The site on this bacterial anti-sigma factor antagonist poses a mixed chemical problem: a binder has to meet the exposed backbone of a strand, the aliphatic side chains between that strand and a helix, and the polar, partly acidic ends of the chain. The binder here is a nanobody. All structures and changes in binding described below are computational predictions rather than experimental observations.

Target sequence: MSSTVSVLQPSGILDSTKVESFRQQVEEALAAGADIVLVDLQDISFIDSSGLGALVVVLKKVRAVDRRMYICSVNDQVRMLFELTSMDQVFSVLADRAEFEAKVLNAAE

Starting nanobody sequence: AVQLQASGGGFVQPGGSLRLSCAASGFTVSSYNIGWFRQAPGKEREFVSAIEGKDGSTYYADSVKGRFTISRDNSKNTVYLQMNSLRAEDTATYYCARWRLMRTPNGDYFIPRNVWGQGTQVTVSS

Modelled complex:
């Protein structure tokens, strides 16, 4: 019925100091009715193990309520982290917001 | 088939008025979010106005606030855009579409979905 996309754009380093705020933002987006959560990492320079854990936790929470989560704009460090941990097989990763809009929002109905 | 058909465009002098119509077929307008978008030659498509299906809330781009009014007539399954005090910069092809809200840290955006009708040309010139 409602169709809302919520974009979260954390900045700097996604580490233990930011993970609770990030999780709360995802929970607030879901509570506000978001059908799709897009995590745009264009302003992220580095993700450590705590940040990766937070991404996994929020993905599980989004899926638990039958919603979808996408990640976009990963840099080389984040891409390597995802590949090393096999999270590239778990996360739905797109190049940028333009690809997200084209493939997810504007896909043929 | 699900379709939206925009009509009512034309040539008008600055300060004039036009009313655009967006007739829906294949679905009920009050069940969906419908809005108006426009595109001038060489420019990107831009949001003009929106109405929510659920509660009828209305939204306007800053450039048209106070001059344009979106409305809905459920008995005719049609959404309207009343355009007053038209200016040359309002010249564009106008499209109606269903929309989705995208909420970002930099603001909220109305994203047209891929169900388009043909547009209707509005030309404002002296």
């Amino acid at each position: 019925m409602s169709s809302t996309v919520s974009v979260l754009q954390p900045s700097g380093i996604l580490d233990s100091t930011k993970v609770e705020s990030f999780r709360q933002q995802v929970e607030e987006a879901l509570a506000a009715g978001a059908d799709i959560v897009l995590v745009d990492l264009q302003d992220i320079s580095f993700i450590d193990s705590s940040g990766l854990g937070a991404l996994v936790v929020v993905l599980k929470k989004v899926r638990a309520v039958d919603r979808r989560m996408y990640i976009c704009s990963v840099n080389d460090q984040v891409r390597m982290l995802f590949e090393l941990t096999s999270m590239d097989q778990v996360f739905s990763v797109l190049a940028d917001r333009a690809e997200f809009e084209a493939k997810v929002l504007n896909a043929a109905e | 088939a699900v379709q939206l058909q925009a009509s009512g465009g034309g040539f008008v002098q600055p300060g004039g008025s036009l009313r655009l119509s967006c007739a829906a077929s294949g679905f009920t307008v009050s069940s969906y979010n419908i809005g108006w978008f426009r595109q001038a030659p060489g420019k990107e498509r831009e949001f003009v106005s929106a109405i929510e299906g659920k509660d009828g809330s209305t939204y306007y781009a800053d450039s048209v606030k106070g001059r344009f009014t979106i409305s809905r007539d459920n008995s005719k399954n049609t959404v309207y855009l009343q355009m007053n005090s038209l200016r040359a910069e309002d010249t564009a092809t106008y499209y109606c579409a269903r929309w989705r809200l995208m909420r970002t840290p930099n603001g909220d955006y109305f994203i047209p979905r891929n169900v388009w009708g043909q547009g209707t040309q509005v030309t404002v010139s002296s």

Residues are numbered sequentially along each chain, not by an antibody scheme. In the starting complex, CDR3 residues Leu101 and Arg103 pair through their backbones with the target strand at Val5 and Val7, while binder Arg98 and Arg113 form salt bridges with target Glu109. Each design is made from, and compared with, the baseline, meaning the best sequence up to that point.

With I111F, computed binding goes down sharply. Ile111 in CDR3 only grazes target Leu105 and Asn106, and the phenylalanine variant cannot be placed reliably on the target. A rigid ring may be hard to accommodate beside this helix, although there are no dependable new contacts to confirm that.

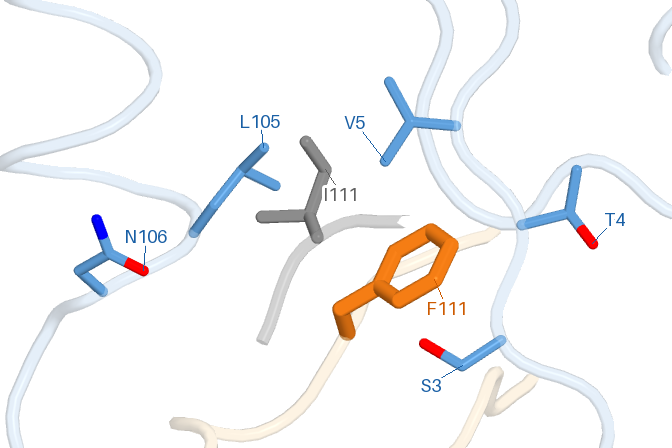
I111F is laid onto the earlier pose near target Leu105 and Asn106, with the old side chain in gray, the new one in orange and target residues in blue. The close-ups each come from a single predicted structure, whose polar contacts are dashed; the text goes by what most predictions agree on, which may be fewer bonds.

The R113K design is predicted to bind more weakly. Arg113 in CDR3 pairs with target Glu109, whereas the lysine variant has no well-defined binding mode. Because both residues are cationic, charge alone appears insufficient here, and the flat shape of the guanidinium group may matter.

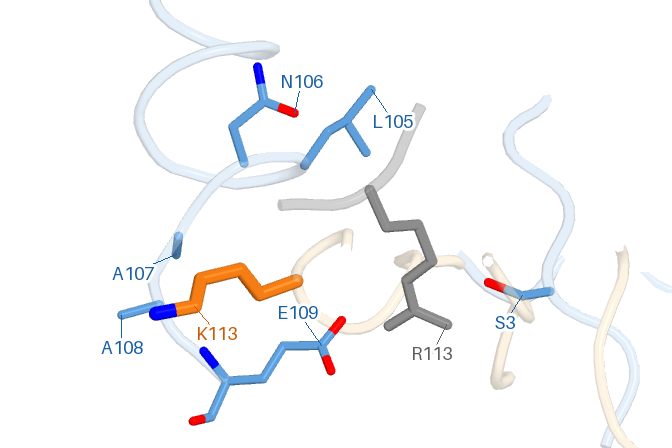
R113K is superimposed on the earlier pose, with target Ser3 and Leu105 through Glu109.

R113Y, at the same position, is expected to reduce affinity greatly. Tyrosine cannot reproduce the salt bridge to target Glu109, and the arrangement of the complex is again uncertain. Its large ring may also fit poorly beside the target's C terminus. The starting sequence remains the baseline.

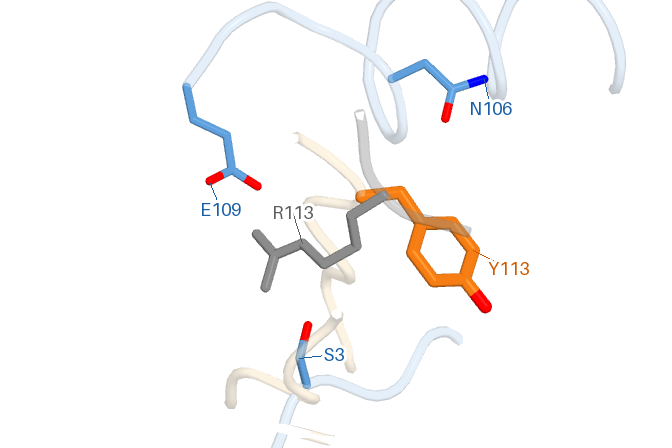
R113Y is overlaid on the earlier pose beside target Ser3, Asn106 and Glu109.

Computed binding goes up with R100W. Arg100 in CDR3 hydrogen-bonds to target Ser3 and rests against Val5 and Leu105, but it also lies near the like charge of target Arg68. Tryptophan contacts Ser3, Val5 and Leu105, reaches Ile36 as well, and hydrogen-bonds to the Leu105 backbone. The gain plausibly comes from covering this aliphatic patch with a broad, neutral ring while relieving charge repulsion. This design becomes the baseline.

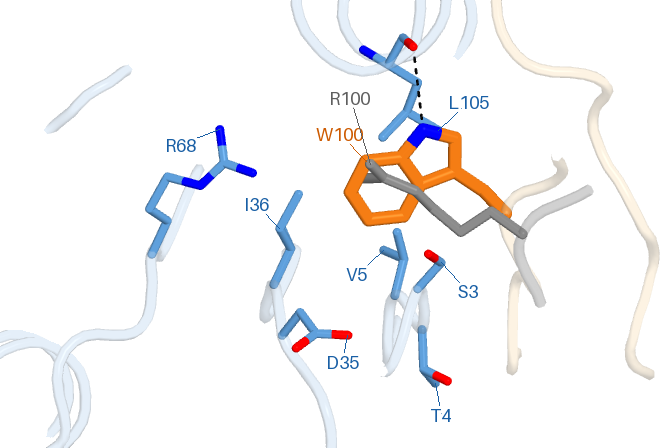
R100W is shown among target Ser3, Val5, Ile36, Arg68 and Leu105.

Adding I111K is expected to enhance affinity. In the current baseline, binder Ile111 lies against target Glu101, and lysine extends that contact to Leu105. Its flexible methylene chain may suit the helix surface while bringing a positive charge near the acid, although no salt bridge forms between them. Elsewhere, binder Lys54 pairs with target Asp35, binder Met102 reaches Leu105, and binder Arg113 hydrogen-bonds to the target Ser2 backbone, so the benefit may be distributed. The baseline is now R100W/I111K.

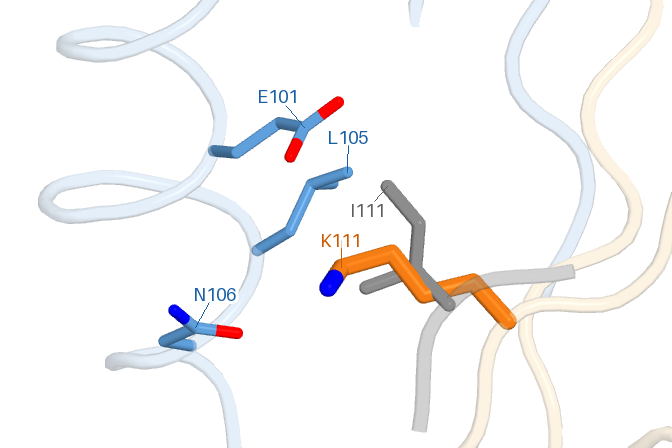
I111K is shown beside target Glu101, Leu105 and Asn106.

R103Q leaves computed binding essentially unchanged. Like arginine, glutamine at this CDR3 position lies against target Thr4 and keeps the backbone hydrogen bonds to Val5 and Val7. It adds a hydrogen bond to target Ser6, while the links from binder Lys54 to target Asp35 and from binder Arg113 to target Ser2 disappear. Positive charge thus seems dispensable at position 103. The mutation is not carried forward.

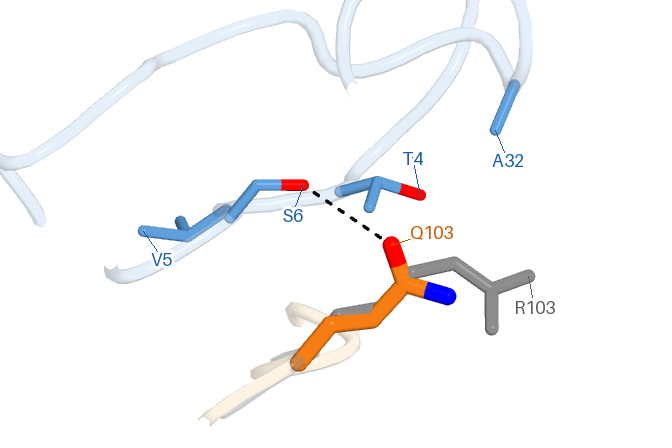
R103Q is shown with target Thr4, Val5, Ser6 and Ala32.

The W100L design is predicted to bind more weakly than the baseline. Leucine still touches target Ser3, Val5 and Leu105, but gives up the tryptophan's contacts with Ser2 and Ile36 and its hydrogen bond to the Leu105 backbone. Hydrophobicity alone appears insufficient, probably because a small branched side chain covers the patch less well than a ring.

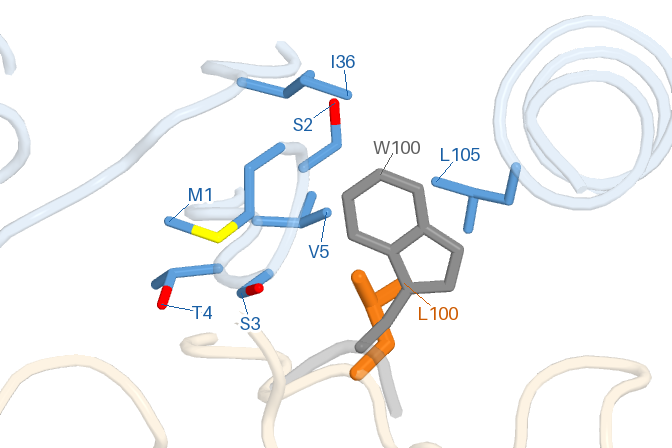
W100L is shown against target Ser2, Ser3, Val5, Ile36 and Leu105.

K54I, in CDR2, lowers computed binding. Lys54 forms a salt bridge with target Asp35, whereas isoleucine makes no lasting contact. Hydrogen bonds from binder Asn33 and Arg113 to the target backbone at Ser3 and Ser2 are also lost. Since R103Q loses the same salt bridge without a net penalty, the cost may reflect this wider loosening of polar contacts.

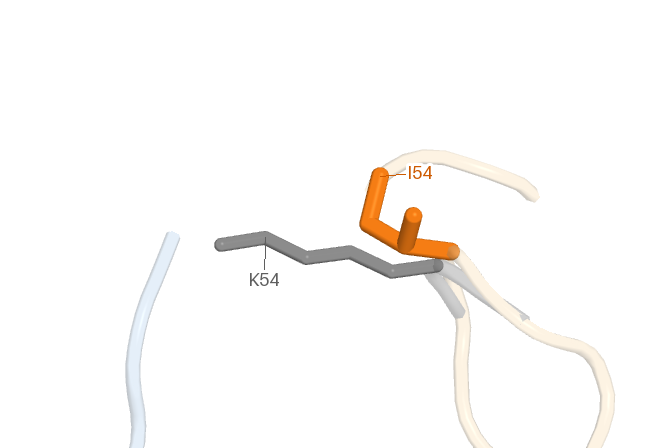
K54I is shown with the old binder laid onto the new pose and no target residue close enough to draw.

W100M is expected to reduce affinity. Methionine lies along target Ser2 through Val5 but, unlike tryptophan, does not engage Ile36 or Leu105. Binder Met102 and Lys111 also lose contact with Leu105. A slender, flexible side chain seems less able to bridge the strand and the helix, and Trp100 is retained.

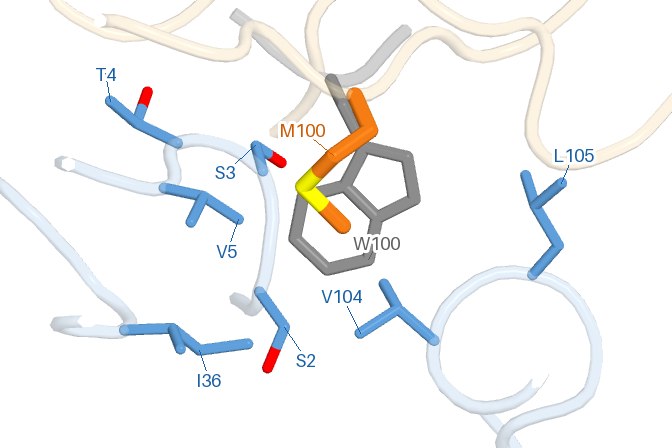
W100M is shown with target Ser2 through Val5, Ile36 and Leu105.

Computed binding falls steeply with R103L. Binder Arg103 rests on target Thr4 and pairs with the backbone of Val5 and Val7, but the leucine variant yields no trustworthy pose. Leucine could in principle make the same backbone bonds, so the contacts do not explain the loss. Given that glutamine is tolerated, the position may prefer a long side chain with a polar end.

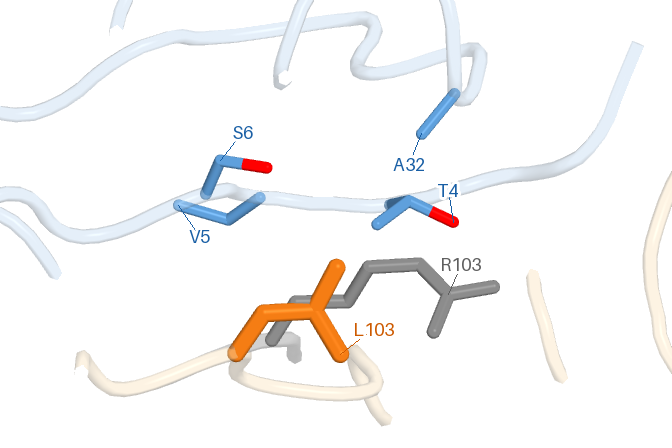
R103L is shown near target Thr4, Val5, Ser6 and Ala32.

The V115I design is predicted to bind about as tightly as the baseline. Val115 in CDR3 has no persistent contact with the target, and the larger isoleucine only brushes target Glu109. Binder Lys54 and Arg113 lose their respective links to target Asp35 and Ser2 without evident cost. The position appears peripheral, and valine stays.

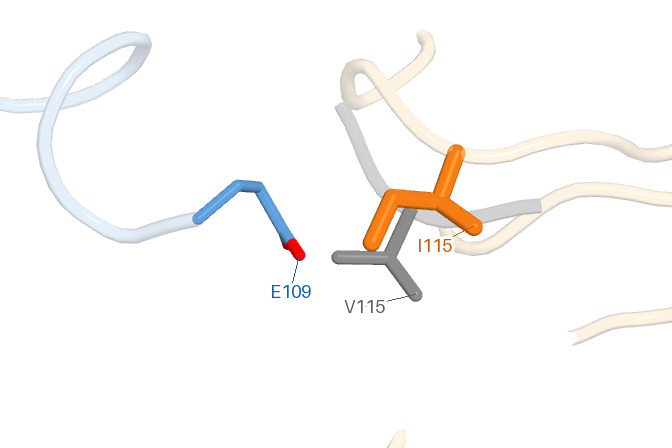
V115I is shown next to target Glu109.

With W99T, computed binding goes up by a large margin. Both tryptophan and threonine at this CDR3 position make only glancing contact with target Ser3. Binder Arg113 gains packing against target Glu109, and binder Trp100 loses its hydrogen bond to the target Leu105 backbone. These small changes do not account for the size of the gain. One possibility is that a compact, β-branched residue helps the loop adopt the extended shape needed for strand pairing. The baseline becomes W99T/R100W/I111K.

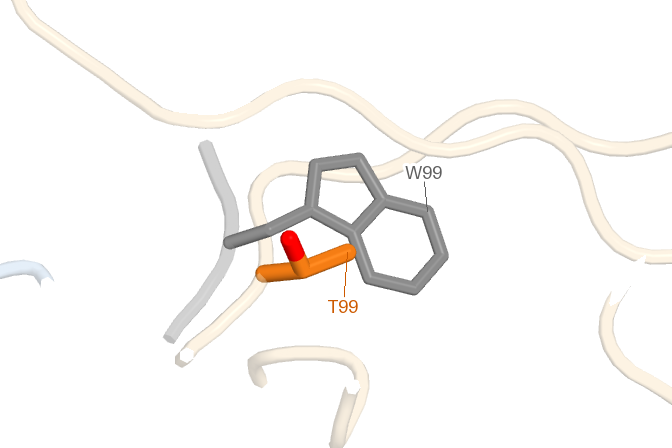
W99T is shown with no target residue near enough to be drawn.

N114D is predicted to weaken binding. Asn114 in CDR3 hydrogen-bonds to target Asn106 and engages Glu109 through both packing and a backbone hydrogen bond. Aspartate keeps none of these contacts despite its similar shape, perhaps because Glu109 repels it. Binder Trp100 and Arg113 also lose packing against target Ala108 and Glu109, respectively. A new salt bridge from binder Lys111 to target Glu101 and the restored Trp100 hydrogen bond do not compensate.

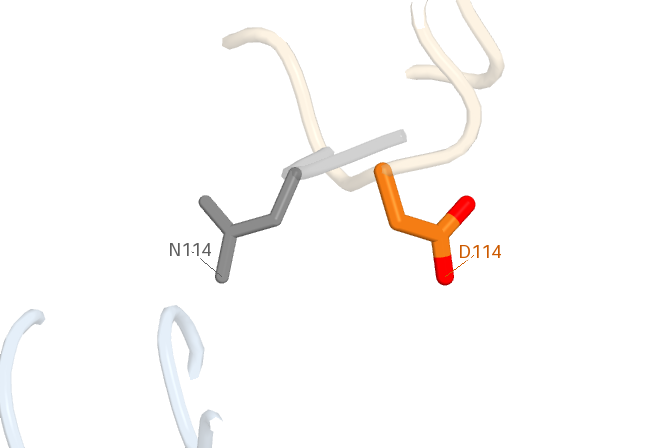
N114D is shown with the old binder superimposed on the new pose and no target residue within drawing range.

R113H has little effect on predicted affinity. Histidine still lies against target Glu109, but lacks the arginine's salt bridge to it and the hydrogen bond to the target Ser2 backbone. Binder Arg98 loses its salt bridge to Glu109 too, which suggests that these ion pairs are dispensable in this baseline. A planar, nitrogen-containing group may be what arginine and histidine offer over lysine and tyrosine, though the latter pair are assessed in the starting sequence. Arg113 is kept.

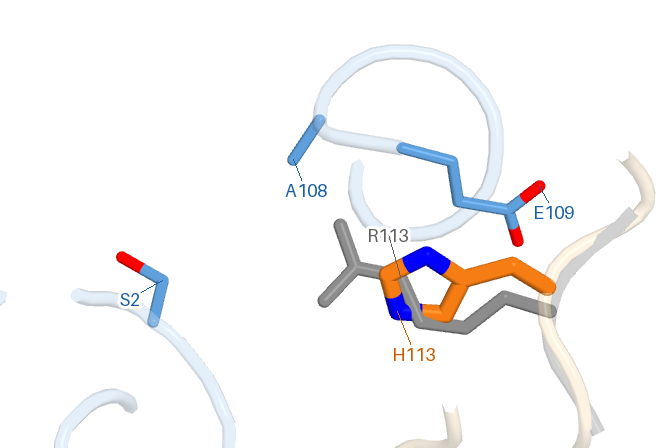
R113H is shown with target Ser2, Ala108 and Glu109.

Computed binding holds steady with W100Y. Tyrosine covers target Ser3, Val5 and Leu105 and hydrogen-bonds to the Leu105 backbone, without the tryptophan's reach to Ser2, Ile36 and Ala108. Binder Tyr32 gains contact with target Met1, while binder Asn114 loses its backbone hydrogen bond to target Glu109. Leucine at position 100 touches the same residues as tyrosine yet falls short of tryptophan, which points to the value of an aromatic ring. The baseline retains Trp100.

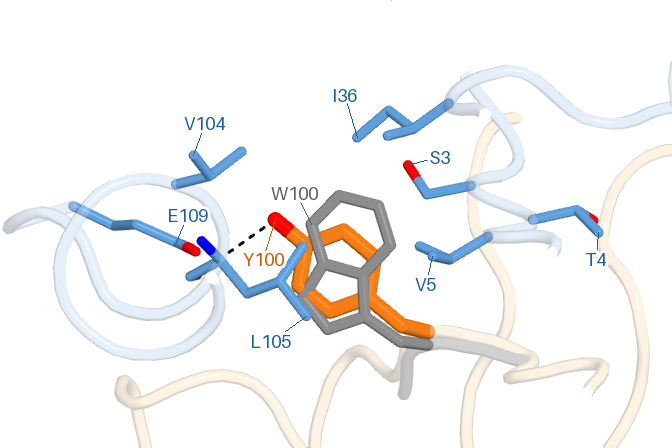
W100Y is shown among target Ser3, Val5, Ile36 and Leu105.

N33S, in CDR1, is expected to leave affinity about the same. Asn33 hydrogen-bonds to the backbone of target Ser3, and serine uses its own backbone to bond to that residue. Binder Trp100 meanwhile trades contact with target Ala108 for the hydrogen bond to Leu105. Either small polar residue seems adequate, and the mutation is not adopted.

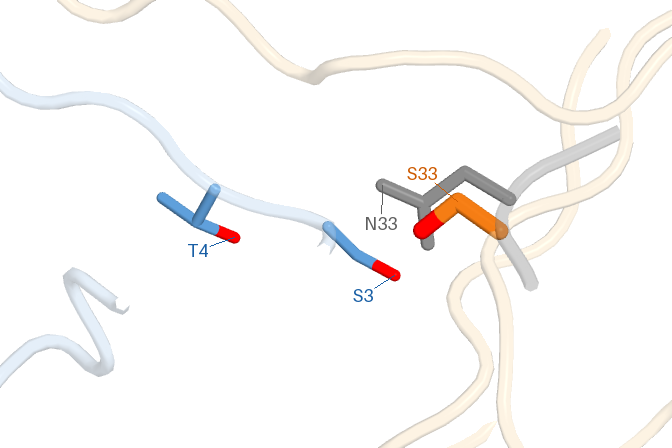
N33S is shown beside target Ser3 and Thr4.

The M102L design is predicted to bind more weakly. Methionine and leucine at this CDR3 position both contact target Val5 and Leu105. The variant even adds hydrogen bonds from binder Lys54 and Trp100 to the target backbone at Ala32 and Leu105, and from binder Tyr109 to target Glu101. The contacts therefore leave the decline unexplained, although unbranched methionine may fit between strand and helix more comfortably.

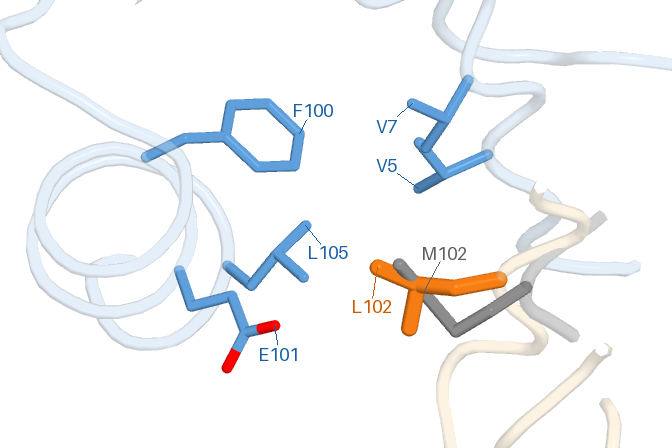
M102L is shown with target Val5, Val7, Phe100, Glu101 and Leu105.

W100P is expected to reduce affinity severely. Tryptophan spans the target patch from Ser2 and Val5 to Ile36, Leu105 and Ala108, whereas proline holds no stable contact and the binder shifts position. Binder Met102 and Lys111 leave target Leu105, and binder Arg98 loses its salt bridge to target Glu109. Besides removing the aromatic surface, proline probably distorts the backbone just before the paired strand.

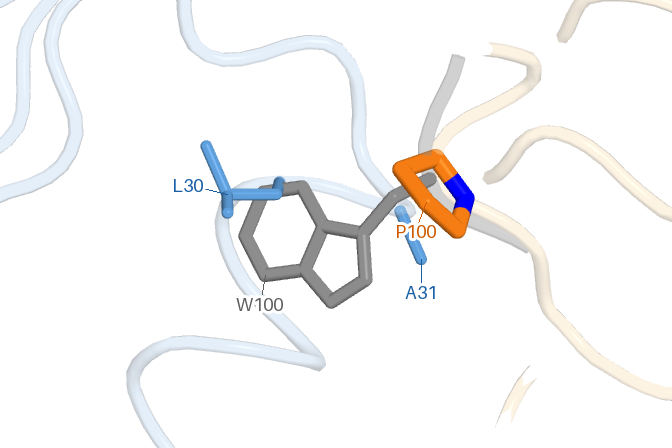
W100P is shown with the old binder laid onto the new pose, near target Leu30 and Ala31.

Computed binding goes down with N114Y. Tyrosine fails to maintain the asparagine's contacts with target Asn106 and Glu109. As with aspartate, binder Lys111 gains a salt bridge to target Glu101, and binder Trp100 exchanges contact with target Ala108 for a hydrogen bond to Leu105. Similar results from an acid and a bulky aromatic suggest that the common cost is the loss of the amide's close, hydrogen-bonded fit.

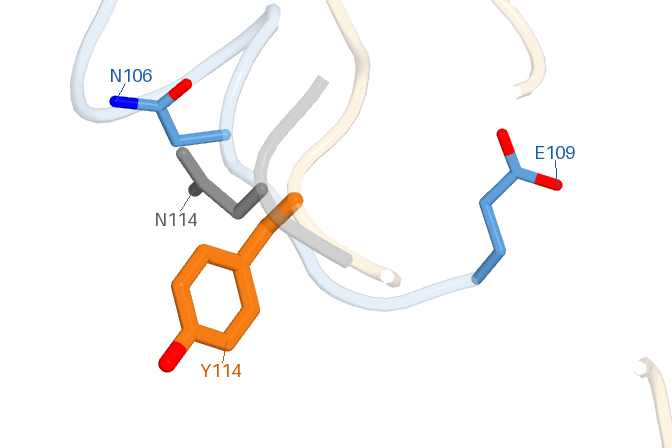
N114Y is shown near target Asn106 and Glu109.

The best design overall is W99T/R100W/I111K, which has a confidently modelled interface and is predicted to bind much more tightly than the starting nanobody.

Final sequence: AVQLQASGGGFVQPGGSLRLSCAASGFTVSSYNIGWFRQAPGKEREFVSAIEGKDGSTYYADSVKGRFTISRDNSKNTVYLQMNSLRAEDTATYYCARTWLMRTPNGDYFKPRNVWGQGTQVTVSS

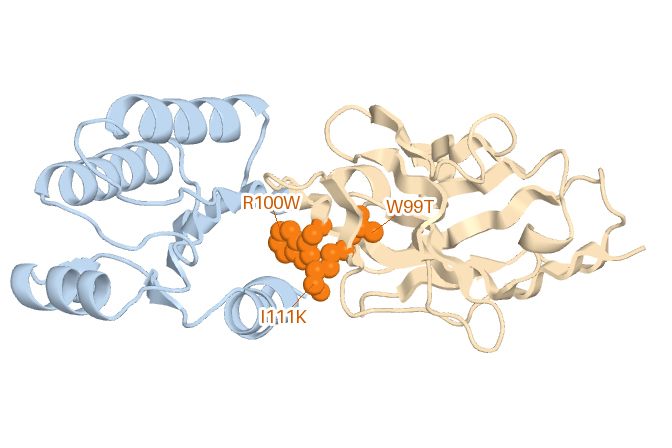
The final complex is shown with the target in pale blue, the binder in pale orange and the side chains of Thr99, Trp100 and Lys111 as orange spheres.

For this target, the predictions favor a CDR3 that pairs with the N-terminal strand while covering the adjacent hydrophobic patch. The backbones of binder Leu101 and Arg103 bond to target Ser3, Val5 and Val7, and binder Thr104 and Pro105 rest on Val7. Binder position 100 is best filled by an aromatic residue, tryptophan or tyrosine, lying across target Val5 and Leu105, with methionine at 102 covering the same pair. Threonine is strongly preferred to tryptophan at binder position 99, despite making almost no contact.

Around this core, the predictions favor polar side chains on the binder: arginine or glutamine at 103, lysine at 111 against target Glu101 and Leu105, arginine or histidine at 113 beside target Glu109, and asparagine at 114 for target Asn106 and Glu109. Outside CDR3, they support asparagine or serine at 33 and lysine at 54, which in the final complex hydrogen-bonds to the target Gly33 backbone. The largest predicted losses come from proline at 100, leucine at 103, phenylalanine at 111 and tyrosine at 113. Also disfavored are arginine, leucine or methionine at 100, leucine at 102, lysine at 113, aspartate or tyrosine at 114, and isoleucine at 54. Extra hydrogen bonds or salt bridges elsewhere do not rescue computed binding when Met102 or Asn114 is replaced.